Designing a minibinder for the RICIN domain-containing protein of Streptosporangium

The target is a RICIN domain-containing protein from the bacterium Streptosporangium, and the sequence below may be one domain of it. Domains of this family are best known for binding sugars. All structures and outcomes here are computed by a prediction model, not measured, and real binding may differ.

Target sequence: MLGKIIRTALAGLIMATTLSAITTTPAQATAAYRHFKSTWANRCLSVQGGSTSNGAFVVEWGCNTTPEQKWYWSGQNIVNAKSGKCLTSDSLSRAVIWDCHDWEAPEQDWWLSSRGPQGSGEWAVVNYKTGRLLGVSLSGPTRVALYKTEVDPEGSLTTWDIYAVA

The binder is a 76-residue minibinder with three strands and a long helix.

Starting design: MDDDDDKDFTMTMIVTVKDKDGNEVEVAIIFNYRQDPKSGDLYPEDFTIKALDPDKTLTKAQRKEAARIATEFLLD

The site combines several surfaces. Target residues Thr17 to Leu19 form a strand edge, which the binder's first strand meets partly through backbone hydrogen bonds. Target Arg34, Trp73, Leu112, Trp123 and Ile162 form a largely greasy patch with one positive charge, and the binder's helix covers it. Target loop residues Gly116 to Gln118 face the binder's third strand, and the loop at target Asp102 lies near the start of the helix.

1. What does Leu52Val, a small trim to a greasy loop residue of the starting design, do? Predicted binding is unchanged, so the swap is not carried forward. Neither Leu52 nor Val52 keeps a lasting contact with the target, and although the pose shifts, the binder probably has little at stake at this position.

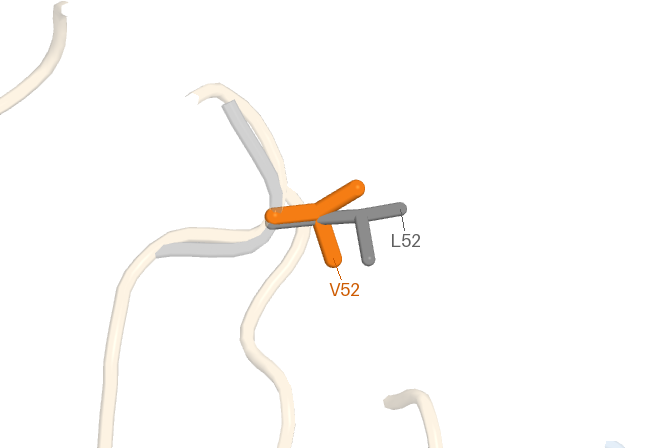
Close-up of Leu52Val, with the old side chain gray, the new one orange and target residues in blue, though none is close enough to be drawn; the old binder is laid onto the new pose. Here and below, any dashes link polar atoms that lie close in one sampled model; the text goes by what most predictions agree on, which may be fewer bonds.

2. How does the starting design respond to Arg68Lys + Leu74Phe, two swaps on the target-facing helix? The pair is disfavored by the calculation, and the starting design remains the running best. Before the change, Arg68 lies against target Trp73, while Leu74 touches target Trp123 and its backbone hydrogen-bonds to target Gln118. Neither new side chain is placed with confidence, and the pair alone cannot say which swap does the harm.

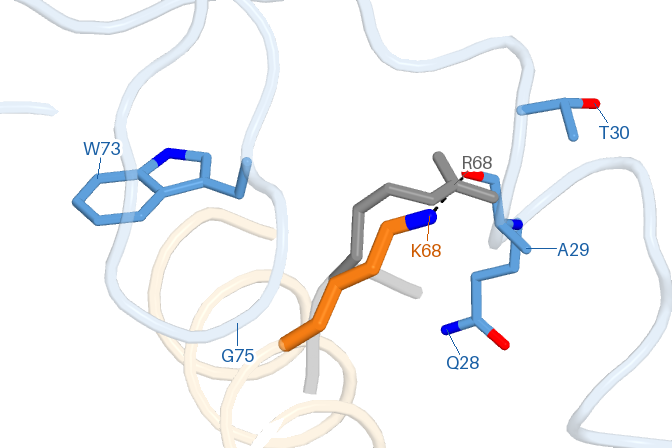
Close-up of Arg68Lys, with target residues Gln28, Ala29, Thr30, Trp73 and Gly75 drawn.

3. Can the third strand use a larger aromatic ring, through Tyr43Trp? Computed binding goes up, and Trp43 is carried forward into the running best. Tyr43 rests against target Gly116 and Pro117; Trp43 keeps both and adds target Arg115. The likely reason is size, since the wider ring covers more of this loop.

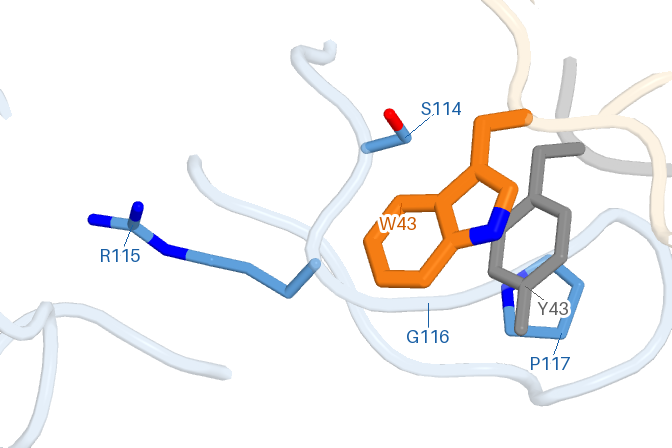
Close-up of Tyr43Trp, with target residues Ser114, Arg115, Gly116 and Pro117 drawn.

4. What does Leu74Phe do by itself, near the end of the helix, now that Trp43 is in place? It is predicted to bind much more weakly, and Leu74 stays. Leu74 had been touching target Trp123, with its backbone bonded to target Gln118, whereas Phe74 has no reliable placement. The bulkier ring probably does not fit the space that leucine fills. This also makes Leu74Phe a plausible source of the loss seen when it was paired with Arg68Lys.

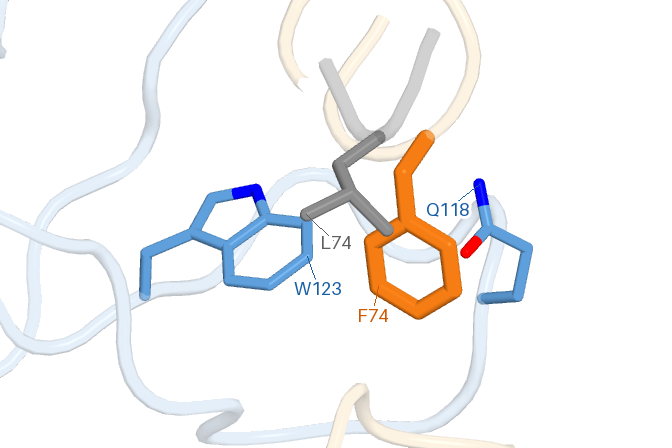
Close-up of Leu74Phe laid onto the earlier design's pose, with target residues Gln118 and Trp123 drawn.

5. What follows from Trp43Tyr + Thr71Ile, which restores the original strand residue and puts a greasier one on the helix? Predicted binding is greatly reduced, and neither swap is kept. Tyr43 gives up target Arg115, and Ile71 still meets target Trp73 but no longer Leu112. Elsewhere, the backbone hydrogen bond from Leu74 to target Gln118 disappears, and Lys60 trades a salt bridge with target Glu104 for a hydrogen bond to the backbone of Asp102. Losing Trp43 probably costs something, given the gain when it arrived, but the share due to Ile71 is not isolated.

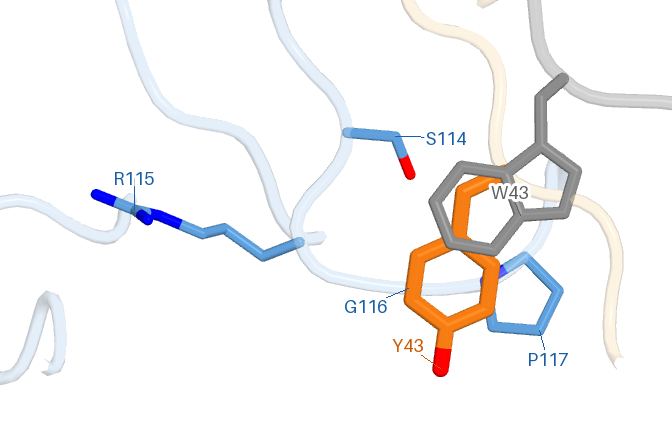
Close-up of Trp43Tyr, with target residues Ser114, Arg115, Gly116 and Pro117 drawn.

6. Does the helix need its acid at position 72, or will Glu72Phe serve? The swap is strongly disfavored by the calculation, and Glu72 stays. Glu72 forms a salt bridge with target Arg34, while Phe72 settles into no dependable position. The simplest inference is charge: phenylalanine cannot pair with the arginine.

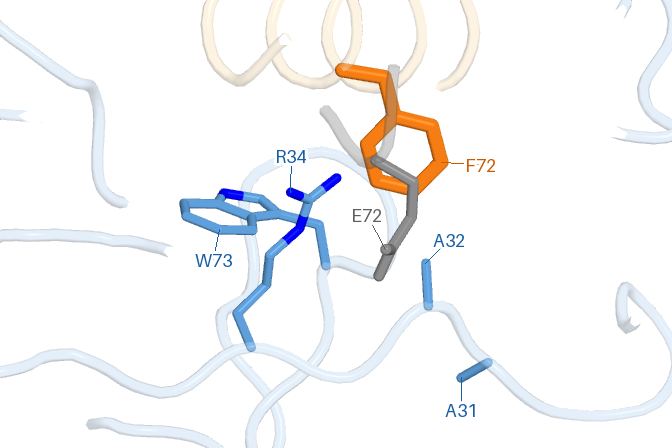
Close-up of Glu72Phe, with target residues Ala31, Ala32, Arg34 and Trp73 drawn.

7. What if a smaller, more polar ring takes the next helix position, through Phe73His? Computed binding is level with the running best, which stays as it was. Phe73 rests against target Arg7, but His73 only grazes target Gln118, and binder Tyr33 loses its hydrogen bond and its packing with that same glutamine. On contacts alone a loss might be expected, so they do not explain this result.

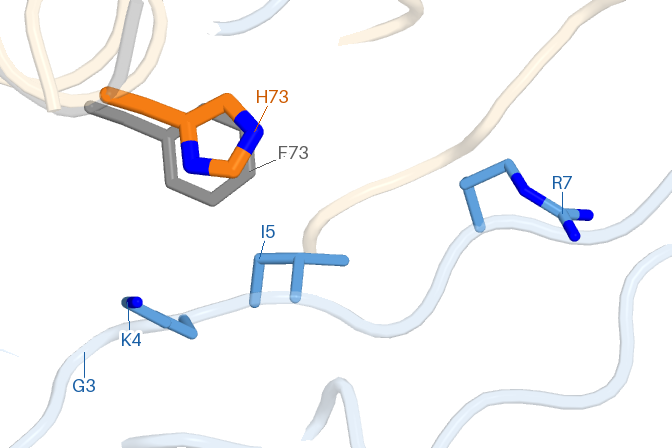
Close-up of Phe73His, with target residues Gly3, Lys4, Ile5 and Arg7 drawn.

8. How does the design fare with Phe9Ala + Glu72Arg, one swap on the first strand and one on the helix? It is predicted to bind far more weakly, and both swaps are dropped. Phe9 has no lasting target contact in the running best, while Glu72 holds its salt bridge with target Arg34. Neither replacement is confidently placed. Arg72 would set positive charge against positive charge, a likely contributor, though the pair does not separate the two effects.

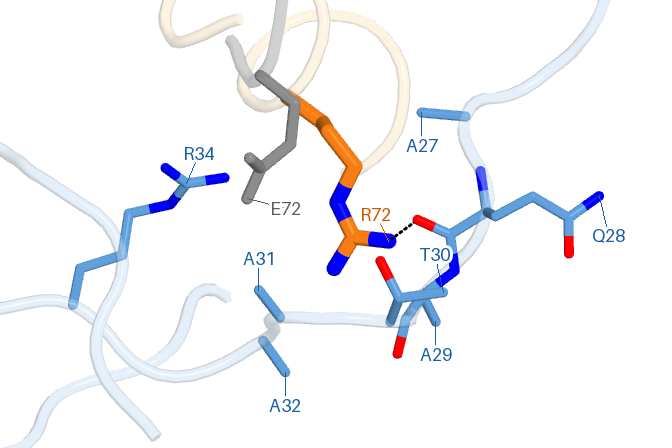
Close-up of Glu72Arg, with target residues Ala27, Gln28, Ala29, Thr30, Ala31, Ala32 and Arg34 drawn.

9. Does a larger ring at the first strand's position 9, Phe9Trp, change matters? Predicted binding is essentially unchanged, and Phe9 remains. Trp9 does find new neighbors, target Arg7 and Thr8, where Phe9 had no steady partner. The pose shifts too, and the added contact apparently brings no net gain.

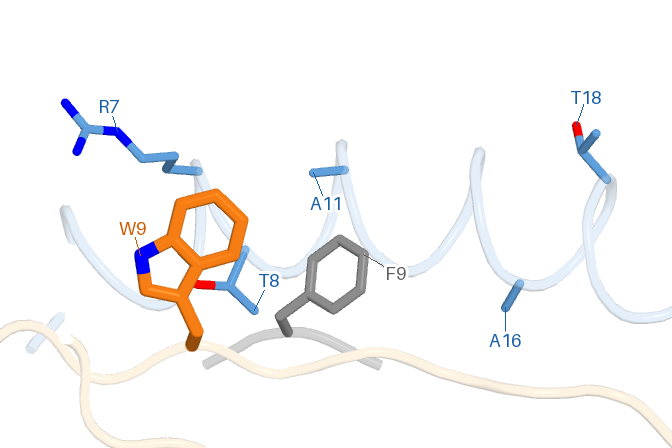
Close-up of Phe9Trp, with target residues Arg7, Thr8, Ala11, Ala16 and Thr18 drawn.

10. What do Lys18Leu + Gly40Arg do, the first at the end of strand one and the second at the start of strand three? The calculation neither favors nor disfavors the pair, so the running best stands. None of the four side chains, old or new, holds a lasting target contact. The pose shifts and binder Lys64 gains a salt bridge with target Asp109, yet the overall prediction does not move.

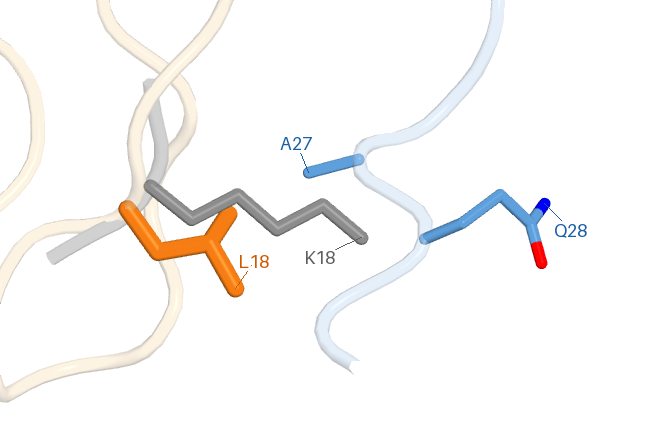
Close-up of Lys18Leu, with target residues Ala27 and Gln28 drawn.

11. Is the positive charge at helix position 68 needed, or can Arg68Leu replace it? Computed binding stays about the same, and Arg68 is retained. Arg68 touches target Trp73 and Gly75; Leu68 keeps the tryptophan alone. The Leu74 backbone hydrogen bond to target Gln118 is lost, while binder Phe9 reaches target Leu10 and Ala67 reaches Gly75. A greasy side chain can evidently still rest on Trp73, so the charge does not seem essential.

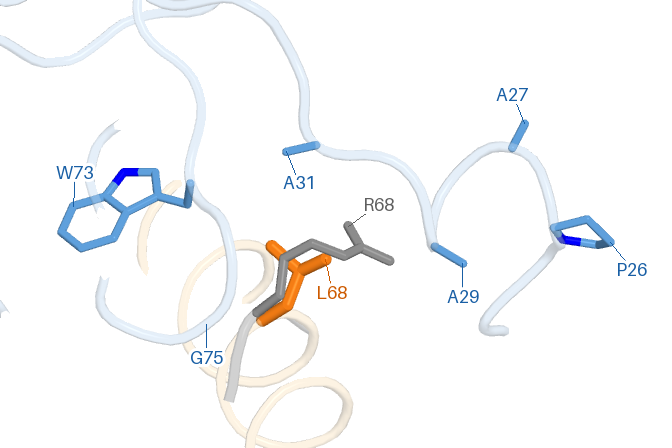
Close-up of Arg68Leu, with target residues Pro26, Ala27, Ala29, Ala31, Trp73 and Gly75 drawn.

12. Near the start of the helix, what happens when Lys60Phe exchanges a charge for an aromatic ring? Predicted binding is improved, and Phe60 joins Trp43 in the running best. Lys60 has a salt bridge with target Glu104; Phe60 gives that up and lies across target Asp102, Trp103 and Glu104. Contact between aromatic Phe60 and Trp103 may more than repay the lost charge pair. Other contacts appear as the pose shifts, including a hydrogen bond from Lys64 to target Asn77 and one from the backbone of Phe73 to target Gln118.

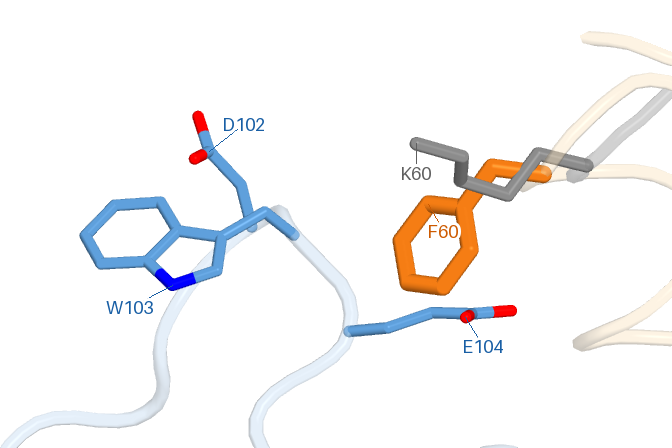
Close-up of Lys60Phe, with target residues Asp102, Trp103 and Glu104 drawn.

13. What comes of Met11Phe + Ala67Lys, a ring on the first strand together with a longer, charged side chain on the helix? The design is predicted to bind more tightly, and both swaps are carried forward. Met11 has no lasting target contact, but Phe11 rests on target Thr17 and Leu19. Lys67 keeps the neighbors Ala67 had, target Gly75 and Gln76. Strand one also gains a backbone hydrogen bond between Thr12 and target Thr17, and Ile14 now touches target Thr18. The new contacts at Phe11 make it a reasonable candidate for the gain, but the two swaps are never separated.

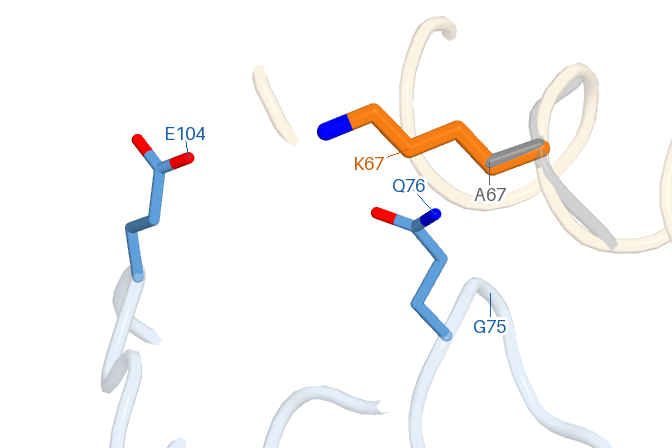
Close-up of Ala67Lys, with the old binder laid onto the new pose and target residues Gly75, Gln76 and Glu104 drawn.

14. Can the helix take Thr71Ile + Phe73Met, two greasy replacements close together? Predicted binding drops sharply, and the running best is kept. Thr71 had lain against target Trp73, and Phe73 had only brushed target Gln118. Neither new side chain is placed with confidence. Such slight contact at position 73 does not explain so large a loss, and the pair leaves the blame unassigned.

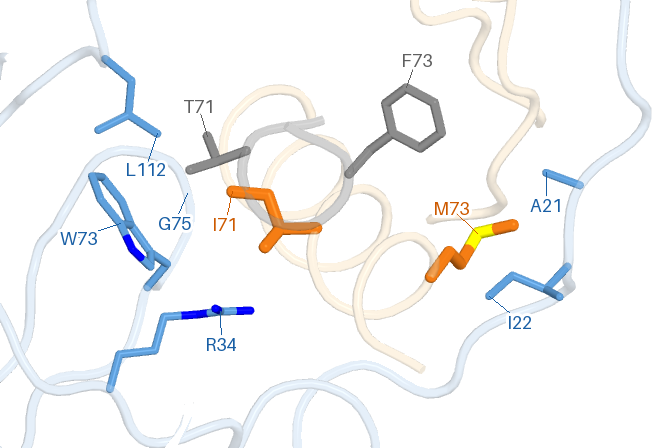
Close-up of Thr71Ile + Phe73Met laid onto the earlier design's pose, with target residues Ala21, Ile22, Arg34, Trp73, Gly75 and Leu112 drawn.

15. How does the running best take Ile14Met + Arg68Glu, one swap on the first strand and one that reverses a charge on the helix? Computed binding goes down, and neither is adopted. Ile14 touches target Thr18 and shares backbone hydrogen bonds with target Leu19 and Ala21; Met14 loses these and meets Ser20 instead. Glu68 actually gains, staying on target Trp73 while adding Gly75 and a hydrogen bond to that glycine's backbone. The loosened strand pairing is therefore the likelier cause, though the swaps are not tested apart.

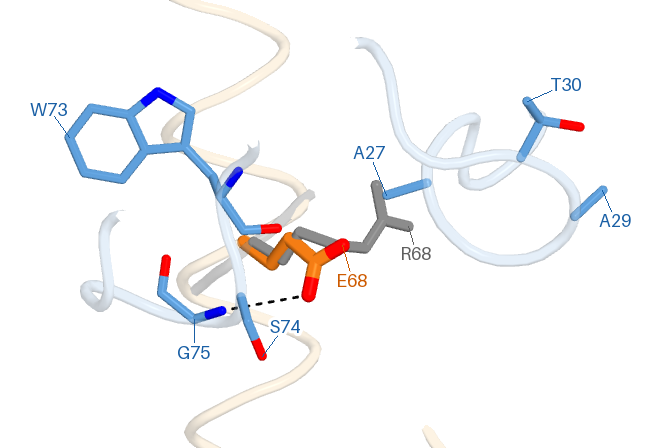
Close-up of Arg68Glu, with target residues Ala27, Ala29, Thr30, Trp73, Ser74 and Gly75 drawn.

16. What does Phe73Met do alone on the helix? It is strongly disfavored by the calculation, and Phe73 stays. Phe73 barely meets target Gln118 and Met73 holds nothing lasting, yet the whole pose comes out different. The direct contacts are too slight to account for this. The swap may well explain much of the loss seen alongside Thr71Ile, which leaves the effect of Ile71 open.

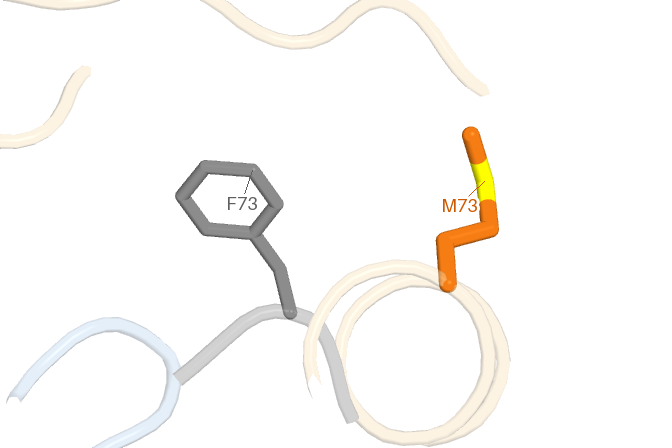
Close-up of Phe73Met, with the old binder laid onto the new pose and no target residue close enough to be drawn.

17. And if position 74 turns polar, through Leu74His? Predicted binding is again far below the running best, and Leu74 remains. The leucine's touch on target Trp123 and its backbone hydrogen bond to Gln118 both vanish, His74 finds no lasting partner, and the pose is different. A polar ring is probably a poor substitute for a compact greasy side chain beside a tryptophan.

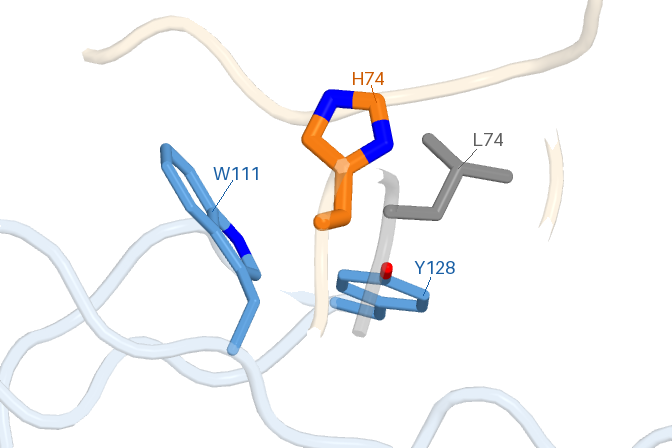
Close-up of Leu74His, with the old binder laid onto the new pose and target residues Trp111 and Tyr128 drawn.

The overall best is the design that carries Tyr43Trp + Lys60Phe + Met11Phe + Ala67Lys. It is predicted to bind far more tightly than the starting design, and its modelled interface is confident.

Final design: MDDDDDKDFTFTMIVTVKDKDGNEVEVAIIFNYRQDPKSGDLWPEDFTIKALDPDKTLTFAQRKEAKRIATEFLLD

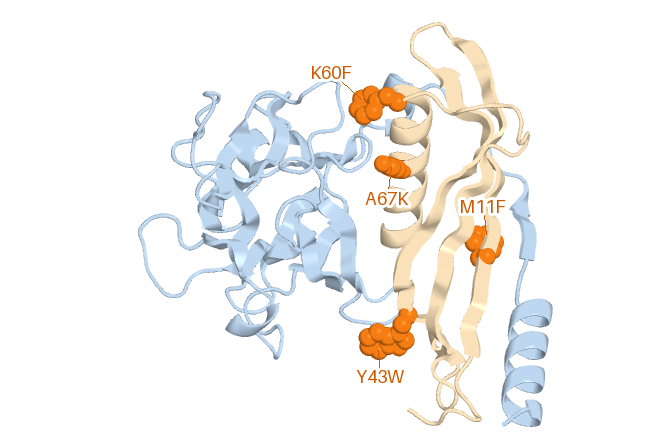
The whole final complex, with the target pale blue, the binder pale orange and the side chains that differ from the start shown as orange spheres.

What does this target want from a binder? The predictions favor broad aromatic side chains over its loops: tryptophan at binder position 43, against target Arg115 to Pro117, and phenylalanine at position 60, against Asp102 to Glu104. On the first strand, phenylalanine at position 11 looks promising beside target Thr17 and Leu19, but it arrived together with Lys67, so credit stays shared. Strand pairing around Ile14 also seems worth protecting, with similar doubt.

On the helix, position 72 calls for an acid to pair with target Arg34. Phenylalanine there is costly by itself, and arginine appears only in a pair that fares badly. Position 74 calls for leucine beside target Trp123, since both phenylalanine and histidine bring large predicted losses. Position 73 accepts phenylalanine or histidine but not methionine, for reasons the contacts do not show. Position 68 is more forgiving: leucine matches arginine there, while lysine and glutamate were tried only in losing pairs. Isoleucine at position 71 was likewise never tested alone, so caution is the most that can be advised.

Positions 52 and 9 offer little in the swaps tried singly, and the pair at 18 and 40 is equally neutral. The predictions favor spending changes where a side chain can cover more of the target's loops, while leaving the Glu72 and Leu74 anchors alone.